# Side-chain changes in a minibinder against RimM

A glycine near the end of the target chain, having no side chain, leaves its backbone open to an approaching partner. It belongs to the ribosome maturation factor RimM from Bacillota, and its loop lies beside strands bearing both hydrophobic and acidic residues. The binder is a helical minibinder of 77 residues. All structures and binding outcomes here are computed predictions, with no experimental measurement behind them.

Target sequence: MNSDKLVAIGKIAGTYGYAGWLKVIPLTDFPERFYKLDKVILNQGGKLGTFLVDGLKAHNNFYLFKFSGIDTVEVAQGFQNGILQIDESELYPLPEGYFYHFQLQGLSVYDEEKGLLGELTDIIETGANDVYVVDSPQYGEILIPAIKDVILAVKLEEKRMEIKLLPGLIED

Starting binder sequence: MSKEYFRKLAEKFSPEEMRRYGRAVAERAPNVSFEELVRRRENLVELVKFKDISEEKKEILREWAEVYLEEIERRRR

Structure prediction before any mutation:
């Protein structure tokens, strides 16, 4: 069991039918990933167990999961409110230039002109261009629009983001 | 944030992108100092007087100014 970097991908919201199917609310922006899962970790109140995925289908706003060994509604009810998790290494690969929020949080943010600004602490999803929240000891909270003119490079192995601030965002 | 910043943002963003950026404006307003809230609102109110900004974008800038005003008023109670 690898506990270093587990990522929540769904929450068990109930049972479906009498054969042990579980209703799962997606906690990922990429629920199509579910169809490639062979196994998941079920976390219920801190108790972890690994389960093989025997079946999966979309149902309204839920996904229905069937796991090996969970074959009756009575057993399935025992997993209510459990969290489905996977190892970070099993995350769905994103297209070039896209990153999961956890990959970006904690990066050191450098401006071409001003140098190190601070740490990226939060991401605000707007539905178009995200906004990166940077906590700068020198400048306070900085809101950086995630657009190509501003975000020059993301170097995950260096834990570094390089940017070019729009004029007037930070005033001396 | 200066008038120059808001003006540059308006130059780079479509009206749709500006409306969506407004979600960040609203979400972070409670974290902005009172002095900076007043400054940002004043800058936005002045910016909407500029002739080289489309009326659609001016309406969005007015919405942002209103967000900051509402937060200013909330803190004065």
């Amino acid at each position: 069991m690898n506990s270093d970097k587990l990522v929540a991908i769904g929450k068990i919201a109930g049972t479906y039918g009498y054969a042990g199917w579980l209703k799962v609310i997606p906690l990922t922006d990429f629920p199509e990933r579910f169809y490639k899962l062979d196994k998941v970790i079920l976390n219920q109140g801190g108790k972890l167990g690994t389960f093989l995925v025997d079946g999966l289908k979309a149902h309204n706003n839920f996904y229905l999961f069937k796991f090996s060994g969970i074959d009756t509604v009575e057993v399935a009810q025992g997993f209510q409110n459990g969290i489905l998790q996977i190892d970070e290494s099993e995350l769905y690969p994103l297209p070039e230039g896209y990153f999961y929020h956890f990959q970006l949080q904690g990066l050191s943010v450098y401006d071409e002109e001003k140098g190190l600004l601070g740490e990226l602490t939060d991401i605000i999803e707007t539905g178009a261009n995200d906004v990166y929240v940077v906590d700068s000891p020198q400048y306070g909270e900085i809101l950086i629009p995630a657009i190509k003119d501003v975000i020059l490079a993301v170097k995950l192995e260096e834990k570094r983001m390089e940017i070019k601030l729009l004029p007037g965002l930070i005033e001396d | 944030m200066s008038k120059e910043y808001f003006r540059k943002l308006a130059e780079k963003f479509s009206p749709e992108e500006m409306r969506r950026y407004g979600r960040a404006v609203a979400e972070r307003a409670p974290n902005v100092s009172f002095e900076e809230l007043v400054r940002r609102r004043e800058n936005l109110v002045e910016l909407v007087k500029f002739k080289d900004i489309s009326e659609e974008k001016k309406e969005i800038l007015r919405e942002w100014a209103e967000v900051y005003l509402e937060e200013i008023e909330r803190r004065r109670r």

That glycine is target Gly168. In the starting model, the binder's N-terminus and first helix lie along the target loop from Leu166 to Glu171, while its second helix crosses target Ile124, Val131, Val133 and Leu143. Each candidate is made from, and compared with, the current lead, meaning the best design up to that point.

Candidate 1. Tyr5→Phe, in the binder's first helix, is predicted to strengthen binding. Both rings rest against target Leu166, Gly168 and Leu169, so this largely nonpolar patch may prefer a ring without a hydroxyl. Elsewhere, binder Tyr21 gains a hydrogen bond to the backbone of target Leu143 and contact with Pro145, while binder Arg20 leaves target Ala128. Phe5 is carried forward.

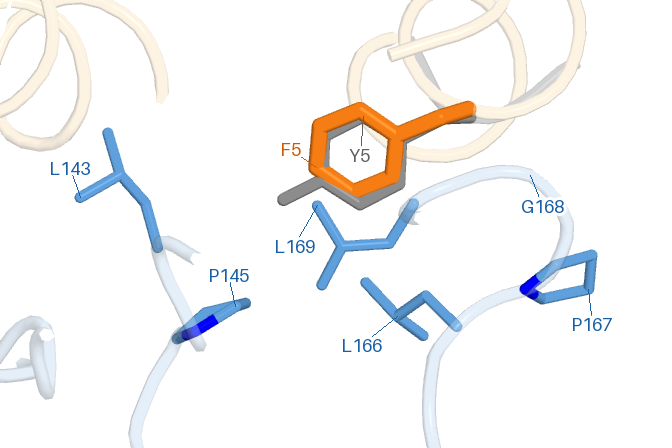
Tyr5→Phe near target Leu166, Gly168 and Leu169, with the old side chain in gray, the new one in orange and target residues in blue. These views use one predicted model apiece and draw its polar contacts as dashes; the discussion ignores those that don't recur across predictions.

Candidate 2. Glu4→Tyr, also in the first helix, is predicted to be harmful. The glutamate lies against target Pro167, whereas the tyrosine variant cannot be placed with confidence. A bulky ring may fit poorly here, but there are no reliable new contacts to check that idea against. Glu4 stays.

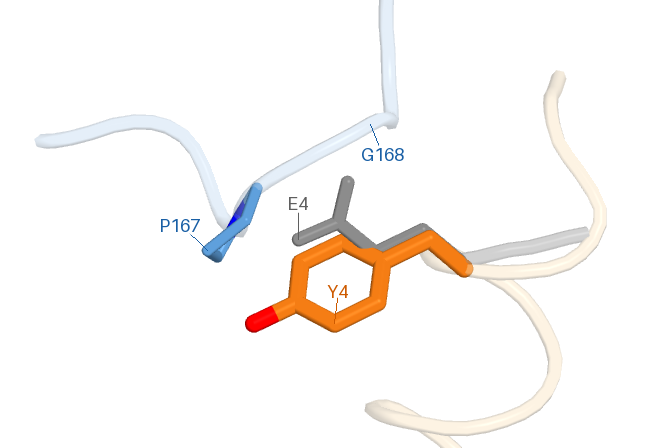
Glu4→Tyr beside target Pro167 and Gly168.

Candidate 3. Ser2→Arg, in the binder's N-terminal loop, is predicted to be helpful. Either residue touches target Gly168 and makes a backbone-to-backbone hydrogen bond with it. Arginine gives up the serine side chain's hydrogen bond to that glycine, and binder Arg20 regains target Ala128. These contacts do not clearly explain the improvement. Arg2 joins the current lead.

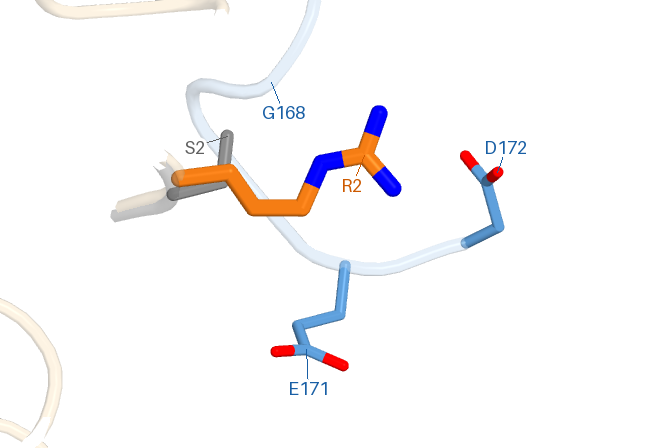
Ser2→Arg with target Gly168, Glu171 and Asp172.

Candidate 4. Phe5→Ser is predicted to weaken binding greatly. Phenylalanine covers target Leu166, Gly168 and Leu169, and its backbone forms a hydrogen bond with that of Pro167. With serine, no trustworthy binding arrangement emerges. A small polar side chain probably cannot replace the broad hydrophobic face of the ring, and Phe5 is retained.

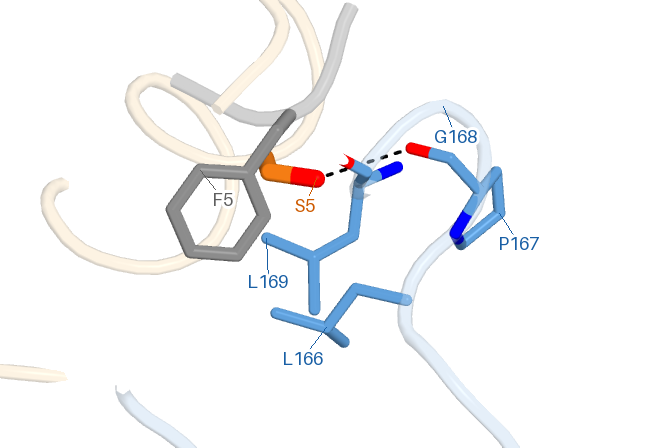
Phe5→Ser against the target loop from Leu166 to Leu169.

Candidate 5. Arg20→Met in the second helix and Arg39→Val in the third are together predicted to weaken binding. Met20 still reaches target Thr126 and Ala128 but loses the arginine's packing and hydrogen bond at the Gly127 backbone. Val39 has no lasting target contact, so the salt bridge to target Glu171 disappears. Either loss could be responsible, and a new contact between binder Lys12 and target Asp149 apparently does not compensate. Neither change is kept.

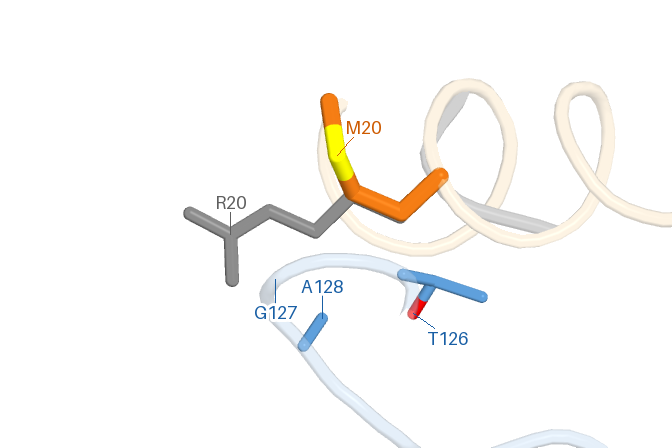
Arg20→Met alongside target Thr126, Gly127 and Ala128.

Candidate 6. With Asn31→Thr in the second helix, binding is predicted to weaken. The asparagine only grazes target Glu141, while threonine makes a hydrogen bond to it, so the contacts do not account for the result. An added hydrogen bond need not be a net gain, since polar groups must shed water to form one. Asn31 remains.

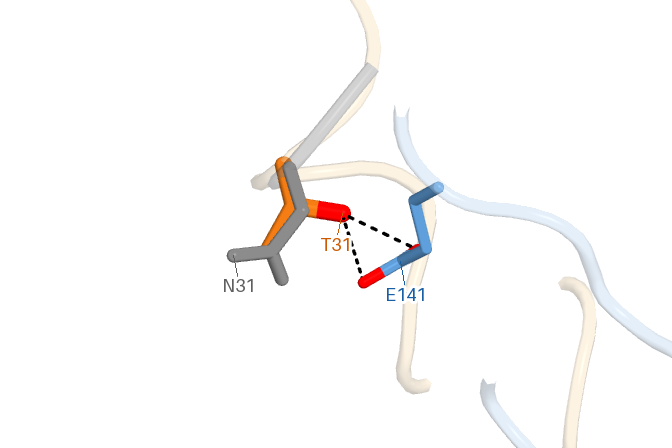
Asn31→Thr next to target Glu141.

Candidate 7. Val25→Ile, in the second helix, is predicted to strengthen binding. Neither side chain maintains contact with the target, so the interface offers no direct explanation. Isoleucine is a little larger and generally suits a helix better than valine, and it may help support binder Ala24 and Arg28 nearby. The current lead takes on Ile25.

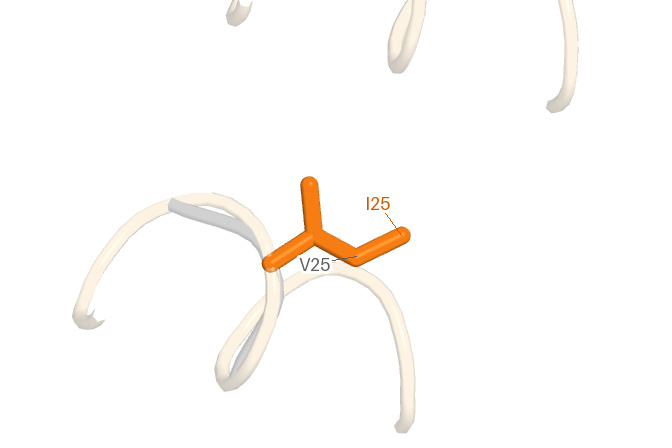
Val25→Ile, with no target residue near enough to be drawn.

Candidate 8. Lys12→Tyr in the first helix, paired with Asn31→Lys in the second, is predicted to be very harmful. Tyr12 keeps the packing against target Asp149 and Leu166, but a hydrogen bond replaces the salt bridge to Asp149. Binder Asn31, which in the current lead forms a hydrogen bond with target Glu141, becomes a lysine that scarcely reaches it. Binder Arg28 does gain contact with target Val133. Poorer pairing with the target's acids is a plausible cause, though the blame cannot be divided. Both changes are dropped.

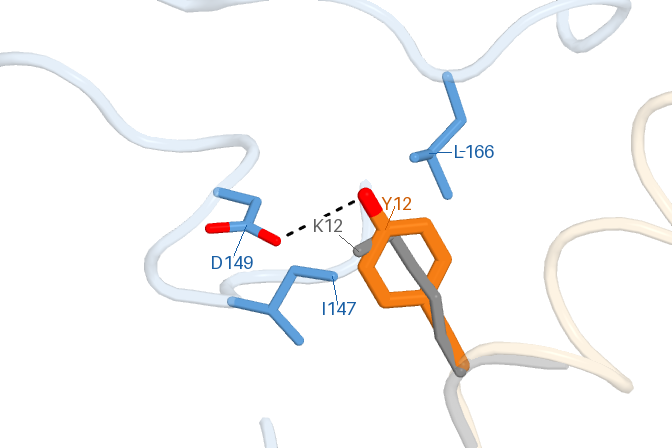
Lys12→Tyr among target Ile147, Asp149 and Leu166.

Candidate 9. Tyr21→Leu and Arg23→Glu, both in the second helix, are predicted to weaken binding sharply. Tyr21 lies on target Val131 and Pro145 and forms a hydrogen bond with the Leu143 backbone. Leucine touches Ile124 and Val131, but its side chain cannot make that bond. Glu23 loses the arginine's contact with target Thr126 and brings negative charge toward an already acidic site. The whole binder shifts: its Phe5 moves from target Leu166 to Leu143 and Pro145, its Lys8 meets target Ile147, its Glu4 leaves target Pro167, and its Arg2 loses the backbone bond to target Gly168. Either change could drive this rearrangement, and neither is adopted.

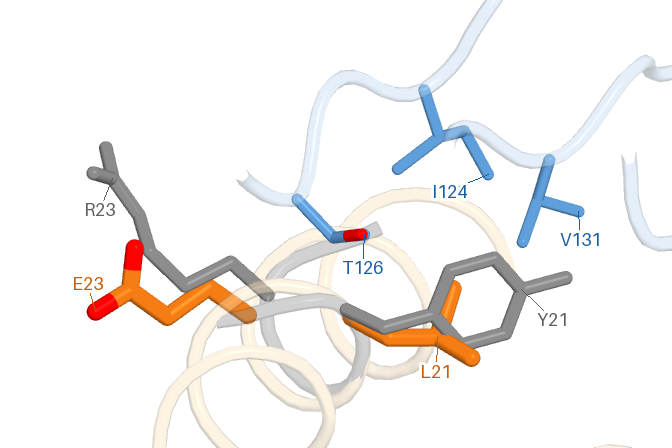
Tyr21→Leu and Arg23→Glu near target Ile124, Thr126 and Val131, with the old binder overlaid on the new pose.

Candidate 10. Glu27→Ala, in the second helix, is predicted to be harmful. The glutamate sits close to the like charge of target Asp122, but it also packs against target Ile124. Alanine holds no contact with the target, and binder Arg28 loses a salt bridge to Asp122. Those losses seem to outweigh any relief from repulsion, so Glu27 stays.

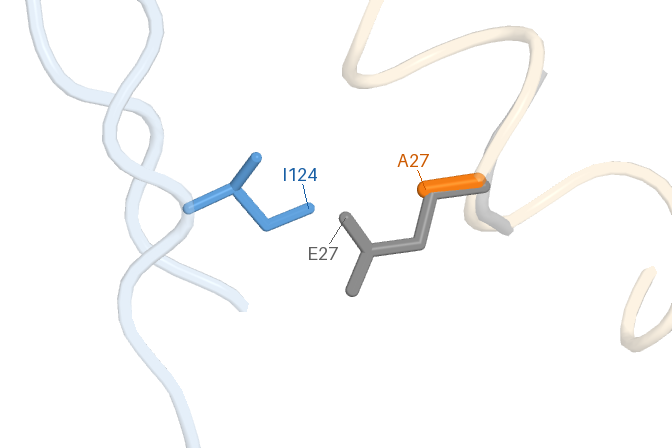
Glu27→Ala beside target Ile124.

Candidate 11. Arg2→Ser, which restores the starting residue, is predicted to weaken binding. Serine preserves the backbone bond to target Gly168 and the packing against Gly168 and Glu171, and it adds hydrogen bonds to both. The outcome agrees with candidate 3, and again the contacts do not explain it. Longer-range attraction between arginine and the target's acidic tail is one possibility. The current lead keeps Arg2.

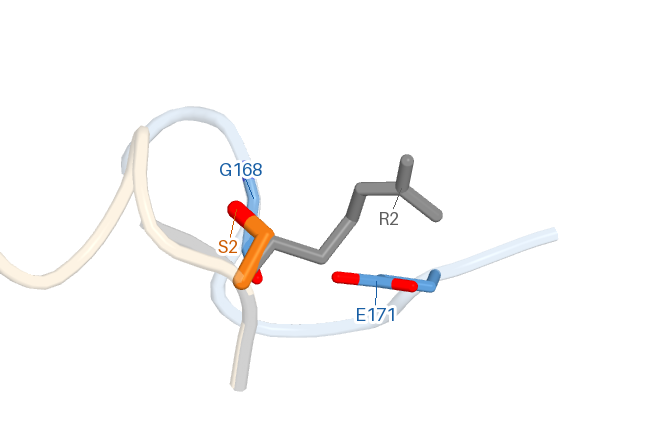
Arg2→Ser near target Gly168 and Glu171.

Candidate 12. Arg2→Ser, now combined with Arg20→Gly in the second helix, is predicted to strengthen binding greatly. Ser2 keeps the backbone pairing with target Gly168 and adds a side-chain hydrogen bond there, but lacks the arginine's contact with Glu171. Where Arg20 lies against target Thr126 and Ala128, glycine merely brushes Thr126. Binder Tyr21 gains packing with target Leu143, and binder Phe5 loses its backbone bond to target Pro167. Because candidate 11 tests Ser2 alone in the same background, the gain can be assigned to Gly20, at least alongside Ser2. Removing the long side chain may let the helix settle better onto the strands. Both changes are carried forward.

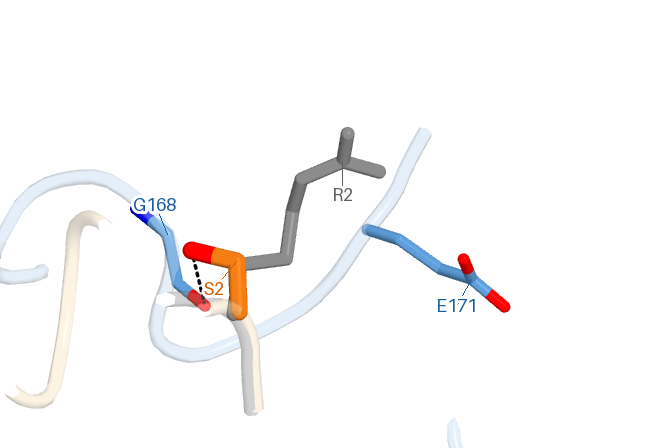
Arg2→Ser shown with target Gly168 and Glu171.

Candidate 13. Phe5→Met in the first helix and Glu17→Phe in the second are jointly predicted to be very harmful. Methionine meets the same target residues as the ring it replaces: Leu166, Gly168 and Leu169. Phe17 trades a hydrogen bond to target Asn129 for packing against Asn129 and Pro145. Meanwhile binder Met1, Lys12 and Phe13 lose contact with target Leu143, Leu166 and Pro145, respectively. The new ring may displace Phe13, or flexible methionine may anchor the first helix less well, and this pair cannot distinguish the two. Phe5 and Glu17 remain.

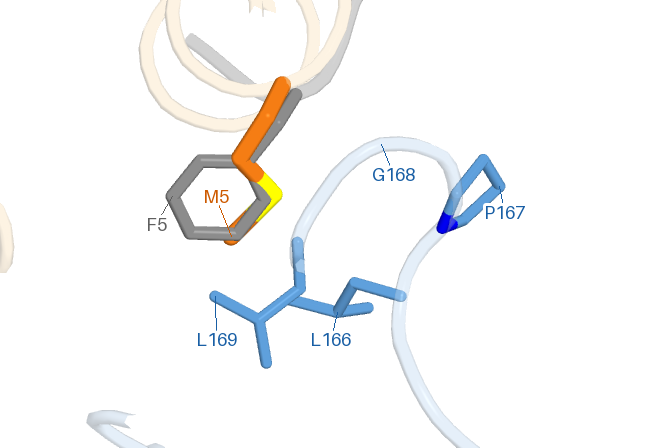
Phe5→Met by target Leu166, Pro167, Gly168 and Leu169.

Candidate 14. At the binder's N-terminus, Met1→Gln is predicted to weaken binding. Methionine spans target Leu143 and Leu169, whereas glutamine touches only Leu169. Its polar amide is probably a poorer match for these leucines, despite the similar length. Farther away, binder Arg28 loses its salt bridge to target Asp122, and binder Asn31 its hydrogen bond to target Glu141. Met1 is kept.

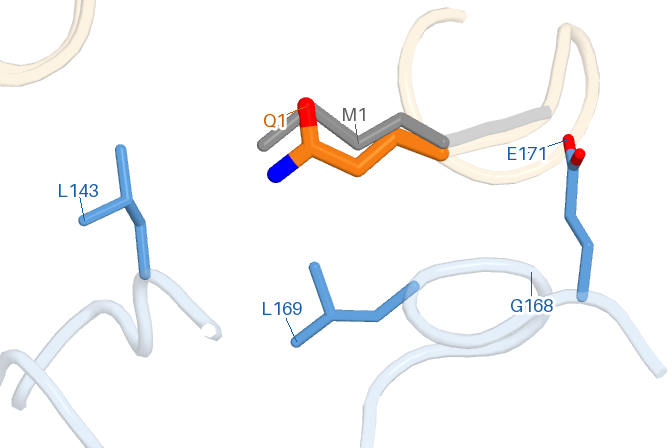
Met1→Gln with target Leu143, Gly168, Leu169 and Glu171.

Candidate 15. Met1→Arg is predicted to be harmful. Arginine leaves target Leu143 and Leu169 and lies against Glu171 instead. Binder Ser2 loses its packing and side-chain hydrogen bond at target Gly168, and binder Arg28 again loses its bridge to target Asp122. Binder Phe5 regains its backbone bond to target Pro167, and binder Arg39 now packs against target Glu171, but apparently neither offsets the losses. As with glutamine, the likely cost is uncovering hydrophobic surface. The current lead is unchanged.

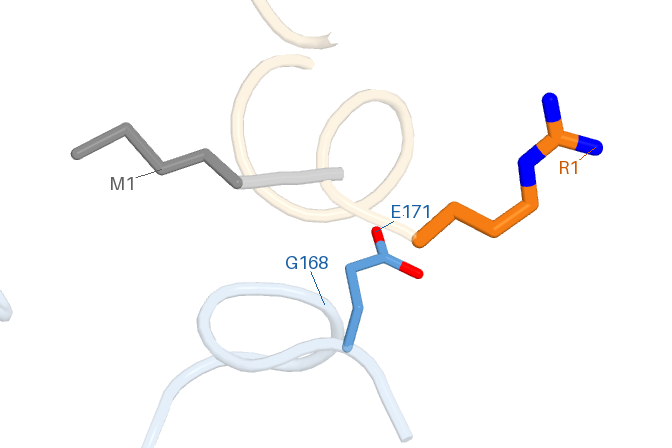
Met1→Arg near target Gly168 and Glu171, with the old binder overlaid on the new pose.

The best design overall is candidate 12. It differs from the start by Tyr5→Phe, Arg20→Gly and Val25→Ile, position 2 having returned to serine. It is predicted to bind far better than the starting design, and its interface is modelled with confidence.

Final binder sequence: MSKEFFRKLAEKFSPEEMRGYGRAIAERAPNVSFEELVRRRENLVELVKFKDISEEKKEILREWAEVYLEEIERRRR

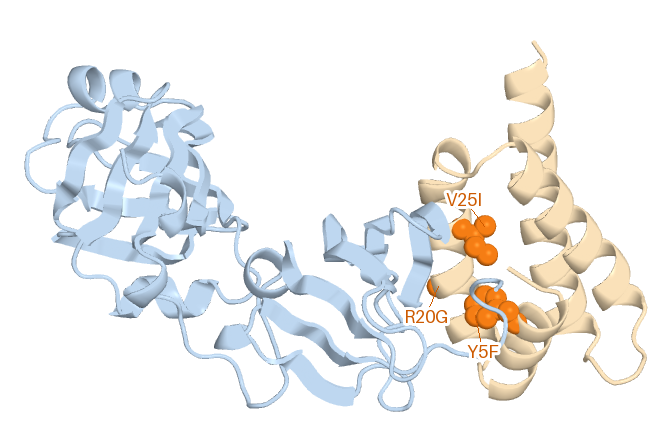
The whole final complex, with the target in pale blue, the binder in pale orange and the side chains that differ from the start as orange spheres.

Along the target's Gly168 loop, the predictions favor hydrophobic cover: binder Met1 across target Leu143 and Leu169, and binder Phe5 over target Leu166, Gly168 and Leu169. Binder position 2 pairs its backbone with the glycine as either serine or arginine. Arginine fares better while Arg20 is present, and is untested with Gly20.

Over the strands, the favored design places binder Tyr21 on target Val131, Leu143 and Pro145, where it both packs and makes a hydrogen bond. Small binder Ala24 sits on target Ile124 and Val131, and the predictions prefer glycine at binder position 20 and isoleucine at 25. Charged and polar residues surround this core: binder Lys12 pairs with target Asp149, Arg28 with target Asp122 and Glu141, Asn31 with target Glu141, and Glu17 with target Asn129.

The predictions argue against polar or charged replacements for binder Met1, and against serine at 5, tyrosine at 4, alanine at 27 and threonine at 31. Replacing binder Lys12, Glu17, Tyr21 or Arg23 also looks risky, although that evidence comes only from paired changes.